The only tryptophan of the target, a DUF4031 domain-containing protein, sits on a helix close to two lysines, offering a binder a broad aromatic surface beside positive charge. Elsewhere in the site, a loop mixes methionines and a phenylalanine with basic residues. The binder considered here is a nanobody (VHH).

Target sequence: MTVYVDDMYRTAMGRFRHMKMSHMIADSTDELLAMADRIGLKRKWLQKAGTADEHFDIGMGLRAKAVAAGAVEITMRELQRRCAARRSATTHEQSN

Starting nanobody: EVQLVESGGGLVQAGGSLRLSCVASGIDYDGYLMAWYRQPPGNERDWVATIQEDDTEYADSVKGRFTVSRDNAKNTLYLQMNSLEPEDTATYYCWDYIDDIWGQGTLVTVSS

Here is the predicted structure of the unmutated complex.
């Protein structure tokens, strides 16, 4: 299981109107939802479900719990790179 | 359909206490990411506190004096303000992070 939390809270964006927020993603939806369950974040807050940009928005408290539960800290740049790689793979492979 | 209504503002002497309420409608309130902001006269809105699930975070200027809480059964967010100071004078707003919706605000005036 690999779950990632970024460092958006350190940037002007993550401090939107001075509030400290970060993103949480995972290698799979199941891993992401399992971490949400573990840290007490309800699954209904999942953003962009089923897409390459699937994530949770988390404040500093939930972020700390995720890290304590084994989430890997990455930069916003690395998070965006991972999502972009998923978008490219998903776009090429999803045809109906 | 989403509406936020703040109340509980008023005039209070320095050192006093006040509890603000924000009633939310049109959302599934349980665990919802909500925040309090304040706008001092002639200044921009500034972050006060956030609640996400059971986790809270506070601006340094209010830590230890303000407490955010909520009652999911009543769809209500609270801000308990203790040890109030004149610099706490502002219009206080609750904010819905998900939908980017603000309440109308409630004025708090702290006199010396």
């Amino acid at each position: 299981m690999t779950v990632y939390v970024d460092d958006m809270y350190r940037t002007a964006m993550g401090r939107f109107r001075h509030m400290k927020m970060s993103h949480m993603i995972a290698d799979s939806t199941d891993e992401l939802l399992a971490m949400a369950d573990r840290i007490g974040l309800k699954r209904k807050w999942l953003q962009k479900a089923g897409t390459a940009d699937e994530h949770f928005d988390i404040g500093m408290g939930l972020r700390a719990k995720a890290v304590a539960a084994g989430a890997v800290e990455i930069t916003m740049r690395e998070l965006q790179r991972r999502c972009a790689a998923r978008r490219s793979a998903t776009t090429h492979e999803q045809s109906n | 359909e989403v509406q936020l209504v703040e109340s509980g503002g008023g005039l209070v002497q320095a050192g006093g206490s006040l509890r603000l309420s924000c009633v939310a409608s049109g959302i599934d309130y349980d665990g919802y990411l909500m925040a309090w902001y304040r706008q001092p006269p002639g200044n921009e809105r500034d972050w006060v506190a956030t609640i996400q699930e059971d986790d809270t975070e506070y601006a340094d200027s209010v830590k230890g004096r303000f407490t955010v809480s909520r009652d999911n059964a009543k769809n209500t967010l609270y801000l308990q303000m203790n040890s109030l100071e004149p610099e706490d004078t502002a219009t206080y707003y609750c904010w819905d992070y998900i939908d980017d919706i603000w309440g109308q605000g409630t004025l708090v005036t702290v006199s010396s």

Residues are numbered sequentially along each chain, without an antibody numbering scheme. Every structure described, and every gain or loss in binding, is estimated by computation rather than measured.

In the starting model, CDR1 residues D28 and D30 form salt bridges with target K44 and K42, respectively, while binder Y32 rests against the tryptophan, W45. CDR2 contributes Q52, E53 and D55, which meet the target around G40 to W45 and D57 to K65. The target loop from F16 to M21 is covered mainly by CDR3 and the framework. Each mutant is made from, and compared with, the best design so far, called the working design.

Substituting E to G at position 53 is expected to hurt binding severely. This CDR2 glutamate lies against target G40 and L41, forms a salt bridge with K42, and hydrogen-bonds to both the K42 backbone and W45. Glycine has no side chain to do any of this, and the mutant cannot be placed on the target with confidence, which suggests that the glutamate is an anchor.

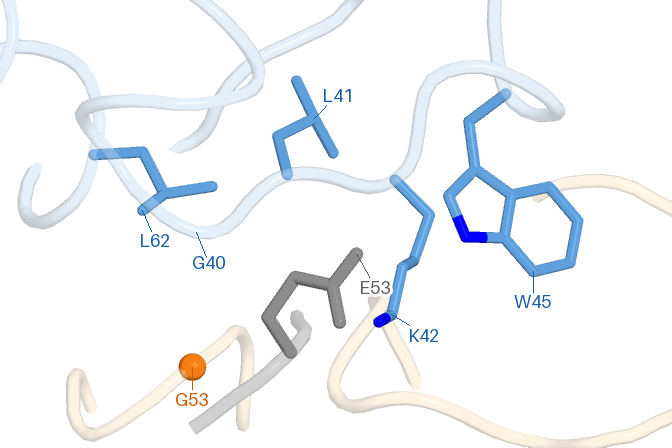
E to G at position 53, with the old side chain in gray, the new residue in orange, and target G40, L41, K42, W45 and L62 in blue. In every panel, a dashed line is a polar contact in that particular model; some don't hold up in repeat predictions, and the text doesn't count them.

With I to Y at position 98, in CDR3, the nanobody is expected to be a stronger binder. The isoleucine has no consistent partner, whereas the tyrosine reaches target W45, and contact between the two aromatic side chains plausibly supplies the gain. Other contacts shift as well: binder Y37 moves its packing from target R17 to F16 and M19, and binder E44 replaces D100 as the salt-bridge partner of R17. This mutant becomes the working design.

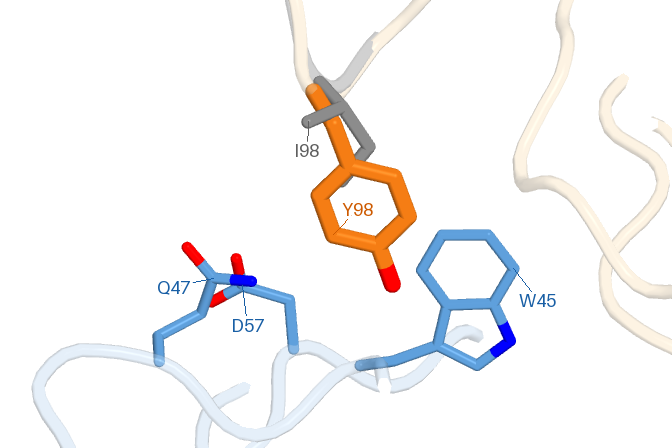
I to Y at position 98, shown with target W45, Q47 and D57.

D to A at position 100, also in CDR3, is expected to help. In the working design the aspartate pairs with target R15; the alanine makes no lasting contact, while framework Y37 regains its packing against target R17. These contacts do not readily explain the improvement, although an exposed salt bridge is often worth little because water competes for both charges. A100 is carried forward alongside Y98.

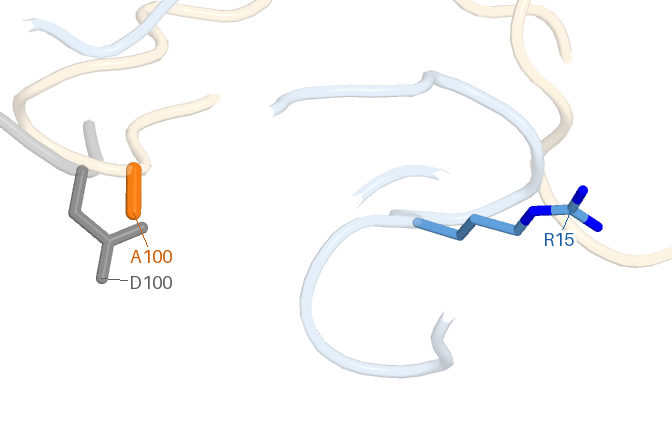
D to A at position 100, shown with target R15.

A much weaker binder is expected from Y to I at position 97. The CDR3 tyrosine lies against target M19, M21 and D57 and hydrogen-bonds to D57, but isoleucine keeps only the M21 contact. Binder L33 also loses touch with M21, and the CDR1 contacts with target K44 rearrange. A short, branched side chain apparently cannot replace a ring that covers both methionines while presenting a hydroxyl to the aspartate.

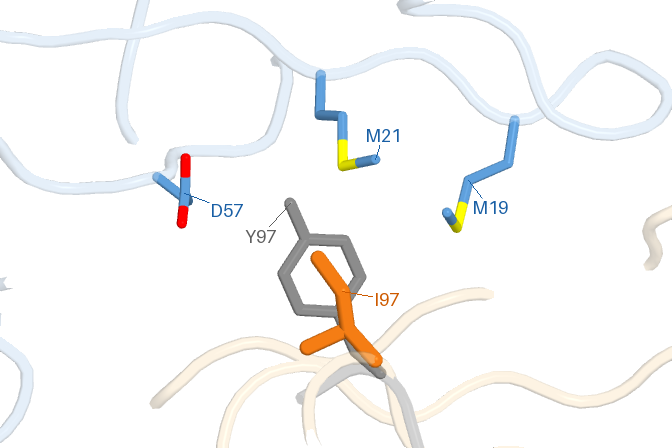
Y to I at position 97, beside target M19, M21 and D57.

In CDR1, G to A at position 31 is expected to hurt considerably. The glycine only grazes target K42 and W45, and the alanine has no regular contact. Around it, binder D28 loses its salt bridge to target K44, and binder D30 exchanges a backbone hydrogen bond to that lysine for a salt bridge. The cost is probably indirect, with glycine permitting a loop shape that an added methyl group disturbs.

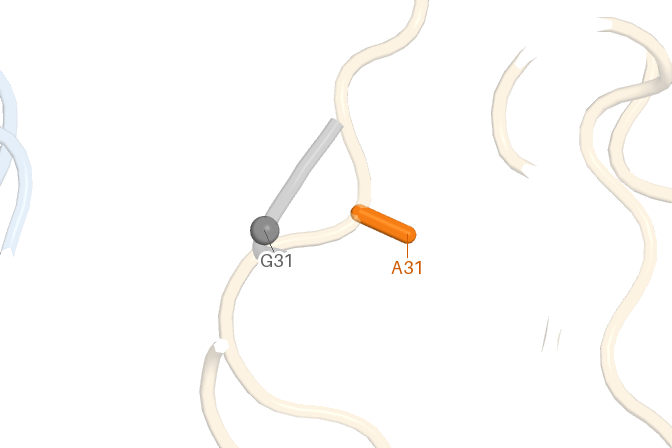
G to A at position 31, with the earlier binder superimposed on the new pose and no target residue near enough to draw.

The mutant carrying D to G at position 55 is expected to be a far weaker binder. The CDR2 aspartate sits against target G61 and L62 and pairs with K65 on the same helix. With glycine, no reliable binding pose emerges. Loss of both the packing and the charge pair is a likely cause, perhaps compounded by a more flexible loop.

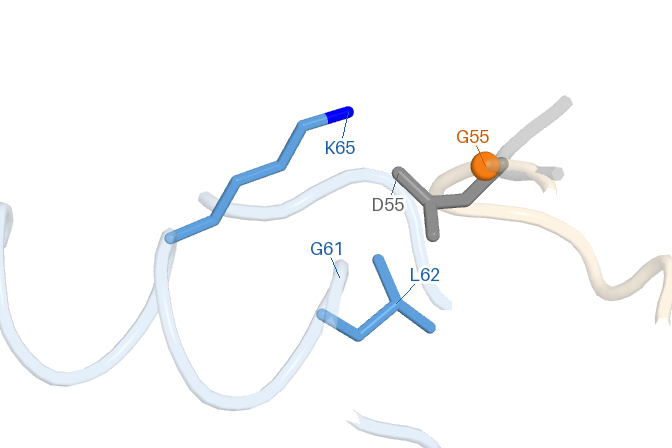
D to G at position 55, with the mutant superimposed on the earlier design's pose beside target G61, L62 and K65.

Y to F at position 32 is expected to hurt. Both rings contact target W45 from CDR1, and the mutant even adds a backbone hydrogen bond from binder G31 to W45. The contacts therefore leave the decline unexplained. Since the substitution removes only a hydroxyl, a polar tip may be useful here.

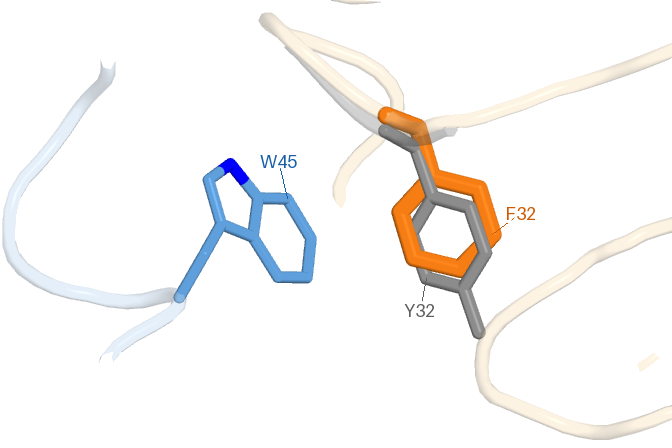
Y to F at position 32, next to target W45.

Changing Y to H at position 98 is expected to give a weaker binder. In the working design the tyrosine touches both W45 and Q47 of the target, whereas histidine retains W45 alone. The smaller, more polar ring seems to cover this patch less well.

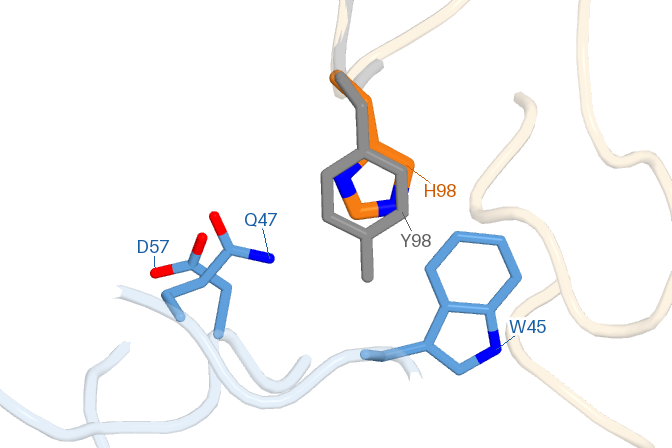
Y to H at position 98, with target W45, Q47 and D57.

Weaker binding is expected when the substitution is Y to W at position 32. The new indole still meets target W45, but binder E53 loses its hydrogen bond to that residue. Added packing of binder T50 and D55, against target M19 and K65 respectively, does not compensate. The bulkier ring may disturb the arrangement around W45.

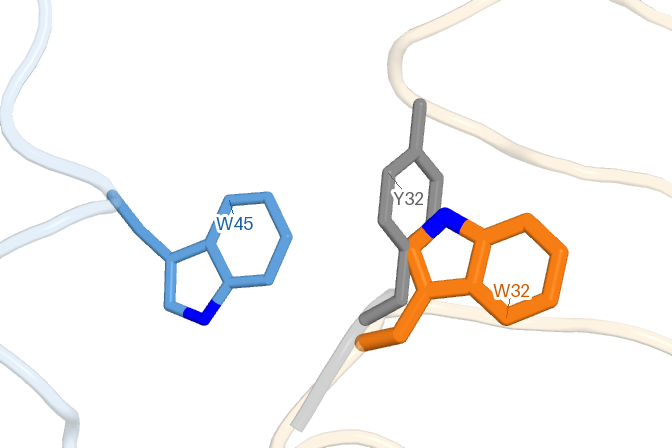
Y to W at position 32, next to target W45.

E to D at position 53, which keeps the charge on a shorter side chain, is expected to hurt. Aspartate preserves the salt bridge to target K42 and the hydrogen bond to its backbone, but no longer engages G40 or W45. Binder D30 also loses its salt bridge to K42, and binder Y97 its hydrogen bond to target D57. Glutamate's extra methylene appears to let it satisfy its partners without displacing other parts of the interface.

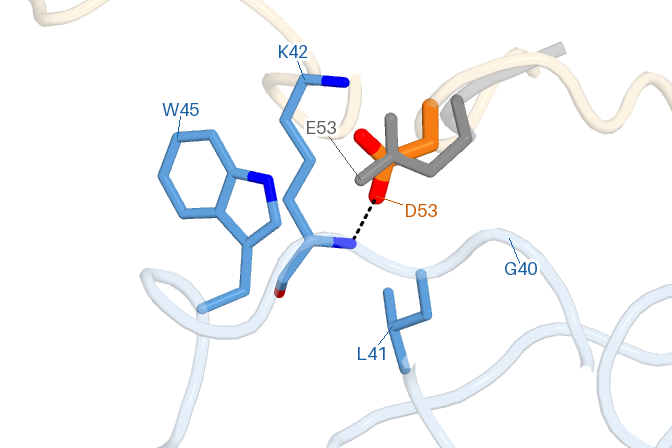
E to D at position 53, among target G40, L41, K42 and W45.

The substitution Y to R at position 32 is expected to produce a stronger binder. Arginine lies against target W45 as the tyrosine does, while binder D28 gains contact with W45 and binder D30 gains a salt bridge to target K44. A guanidinium group beside an indole can form a cation–π interaction, which may contribute along with the better-engaged CDR1. R32 joins Y98 and A100 in the working design.

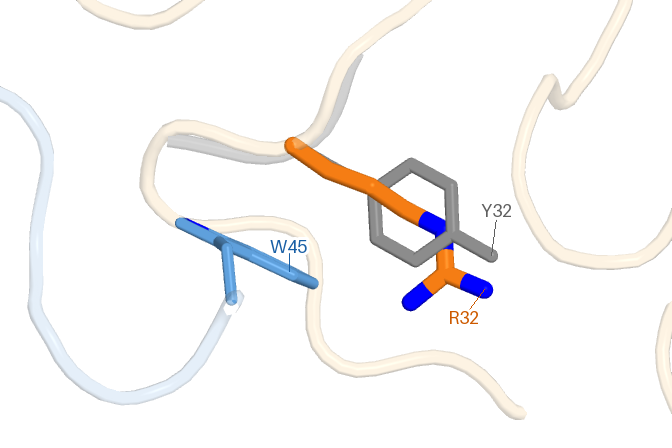
Y to R at position 32, next to target W45.

E to W at position 53 is expected to hurt badly. Tryptophan still touches target G40 and K42, but it gives up the L41 contact, the salt bridge and the hydrogen bonds of the glutamate. Farther away, the hydrogen bond from binder Y97 to target D57 disappears. A large neutral ring seems poorly suited to a spot that offers a positive charge and hydrogen-bond donors.

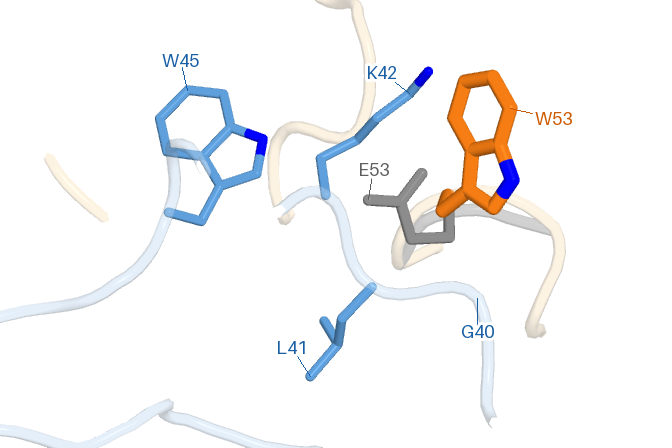
E to W at position 53, among target G40, L41, K42 and W45.

With R to M at position 32, the design is expected to be a weaker binder. Methionine maintains contact with target W45, but binder D28 no longer packs against K44 or W45, and binder D30 loses its salt bridge to K44. New contacts between binder Y98 and target D57 do not offset this. Length and flexibility alone appear insufficient, pointing to a role for arginine's charged end.

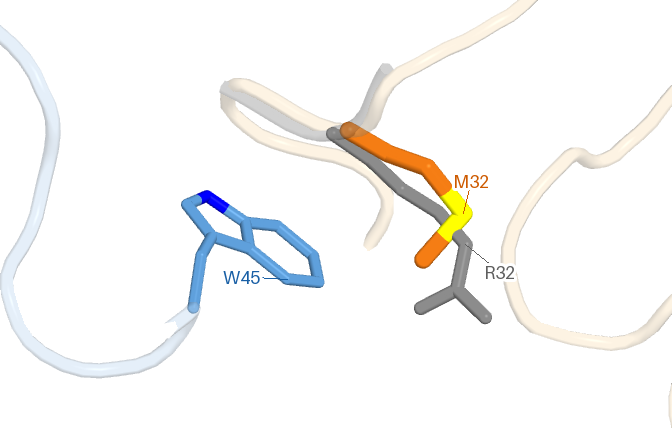
R to M at position 32, next to target W45.

At the neighbouring CDR1 site, L to R at position 33 is expected to hurt. Leucine makes a hydrophobic contact with target M21, which arginine trades for a hydrogen bond to the backbone of target K20. Binder D28 also loses its packing against target K44 and W45. The methionine is probably better served by a nonpolar neighbour than by a charge that is costly to remove from water.

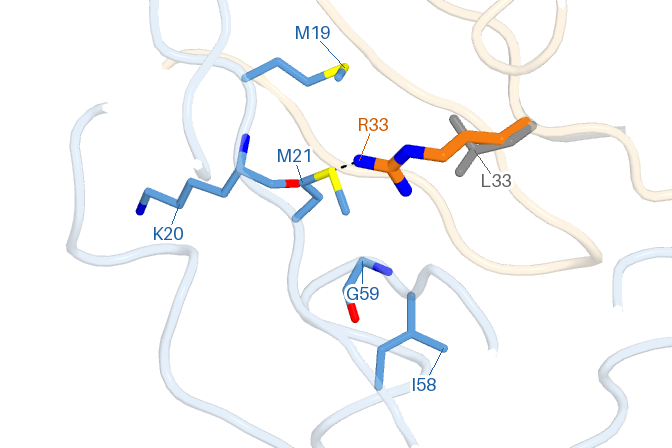
L to R at position 33, with target M19, K20, M21, I58 and G59.

A weaker binder is expected from D to P at position 55. Proline touches target G61 and K65 but leaves L62 and cannot form the salt bridge. Nearby, binder E53 loses its hydrogen bonds to target K42 and W45, and the bond from binder Y97 to target D57 goes too. Besides removing the charge, proline may constrain CDR2 in a way that misaligns the glutamate.

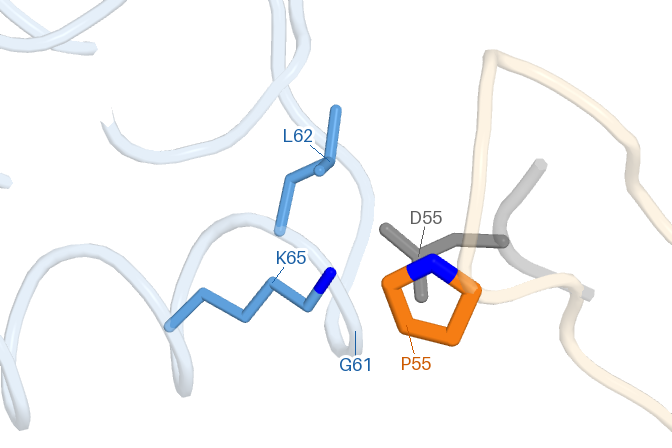
D to P at position 55, beside target G61, L62 and K65.

Substituting E to T at position 53 is expected to hurt. Threonine stays against target G40 and L41 but makes none of the polar interactions with K42 or W45. Its penalty is smaller than those of glycine and tryptophan, suggesting that a compact side chain preserves some of the fit, while the full benefit requires both charge and reach.

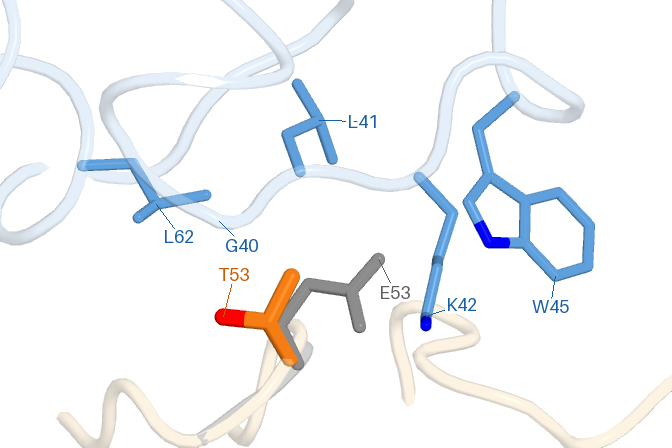
E to T at position 53, among target G40, L41, K42, W45 and L62.

The mutant with Y to S at position 98 is expected to be a weaker binder. Where tyrosine spans target W45 and Q47, serine only brushes W45, and binder D28 loses its own contact with the tryptophan. A hydroxyl without the ring presumably sits too far back to be of much use.

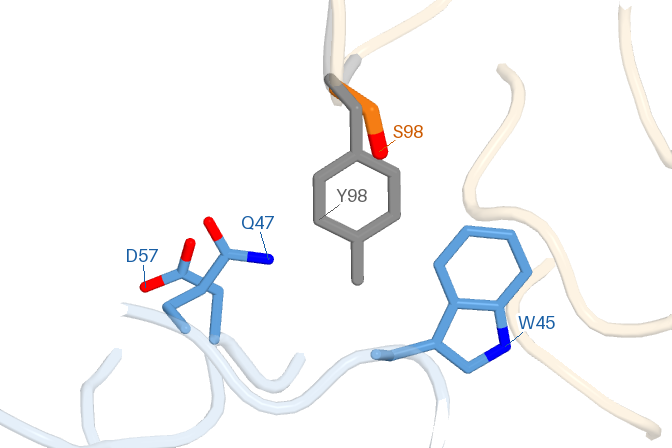
Y to S at position 98, with target W45, Q47 and D57.

Y to A at position 98 is expected to hurt greatly. Alanine holds neither of the tyrosine's contacts with target W45 and Q47, and the adjacent binder Y97 loses its hydrogen bond to target D57. That additional loss, which is not seen with histidine or serine, may explain the larger penalty.

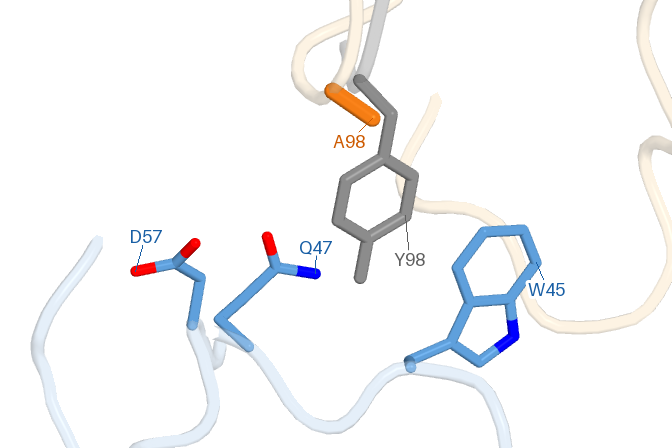
Y to A at position 98, with target W45, Q47 and D57.

The best design overall combines Y to R at position 32, I to Y at position 98 and D to A at position 100. It is expected to be a much stronger binder than the starting nanobody, although its interface is predicted with only moderate confidence.

Final nanobody: EVQLVESGGGLVQAGGSLRLSCVASGIDYDGRLMAWYRQPPGNERDWVATIQEDDTEYADSVKGRFTVSRDNAKNTLYLQMNSLEPEDTATYYCWDYYDAIWGQGTLVTVSS

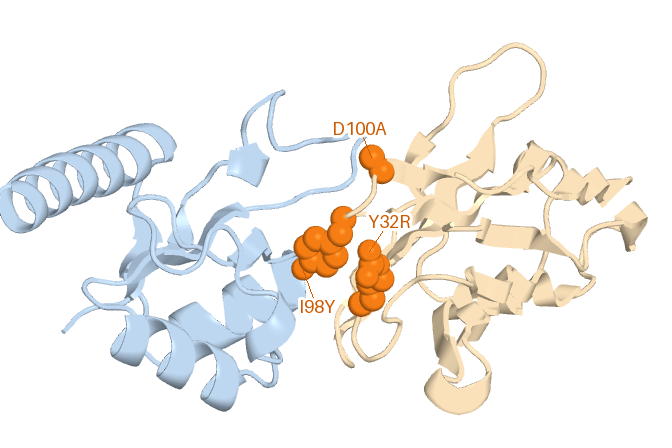
The whole final complex, with the target in pale blue, the binder in pale orange and the side chains that differ from the start as orange spheres.

The predictions favor a binder that surrounds target W45 and meets the lysines of the site with acidic side chains. At binder position 98, tyrosine does best among the residues tried, covering both W45 and Q47. At position 32, arginine is preferred, even though the aromatic residues and methionine also touch the tryptophan. Position 53 calls for glutamate, long enough to engage target K42 and W45 together, and position 55 for aspartate facing target K65. Binder D28 and D30 complete the charge pairing in the model, although neither is tested by substitution.

On the methionine side of the site, the predictions favor nonpolar packing: leucine at binder position 33 against target M21, and tyrosine at position 97 across M19 and M21 with a hydrogen bond to D57. The binder's aromatic Y37, W47, W95 and W102, likewise untested, cover the target from F16 to M19. Not every salt bridge is worth keeping, since alanine is preferred to aspartate at position 100. The changes to avoid are those that shorten or neutralize the CDR2 acids, shrink either of the tyrosines at positions 97 and 98, put arginine at position 33, or add even a methyl group to the glycine at position 31.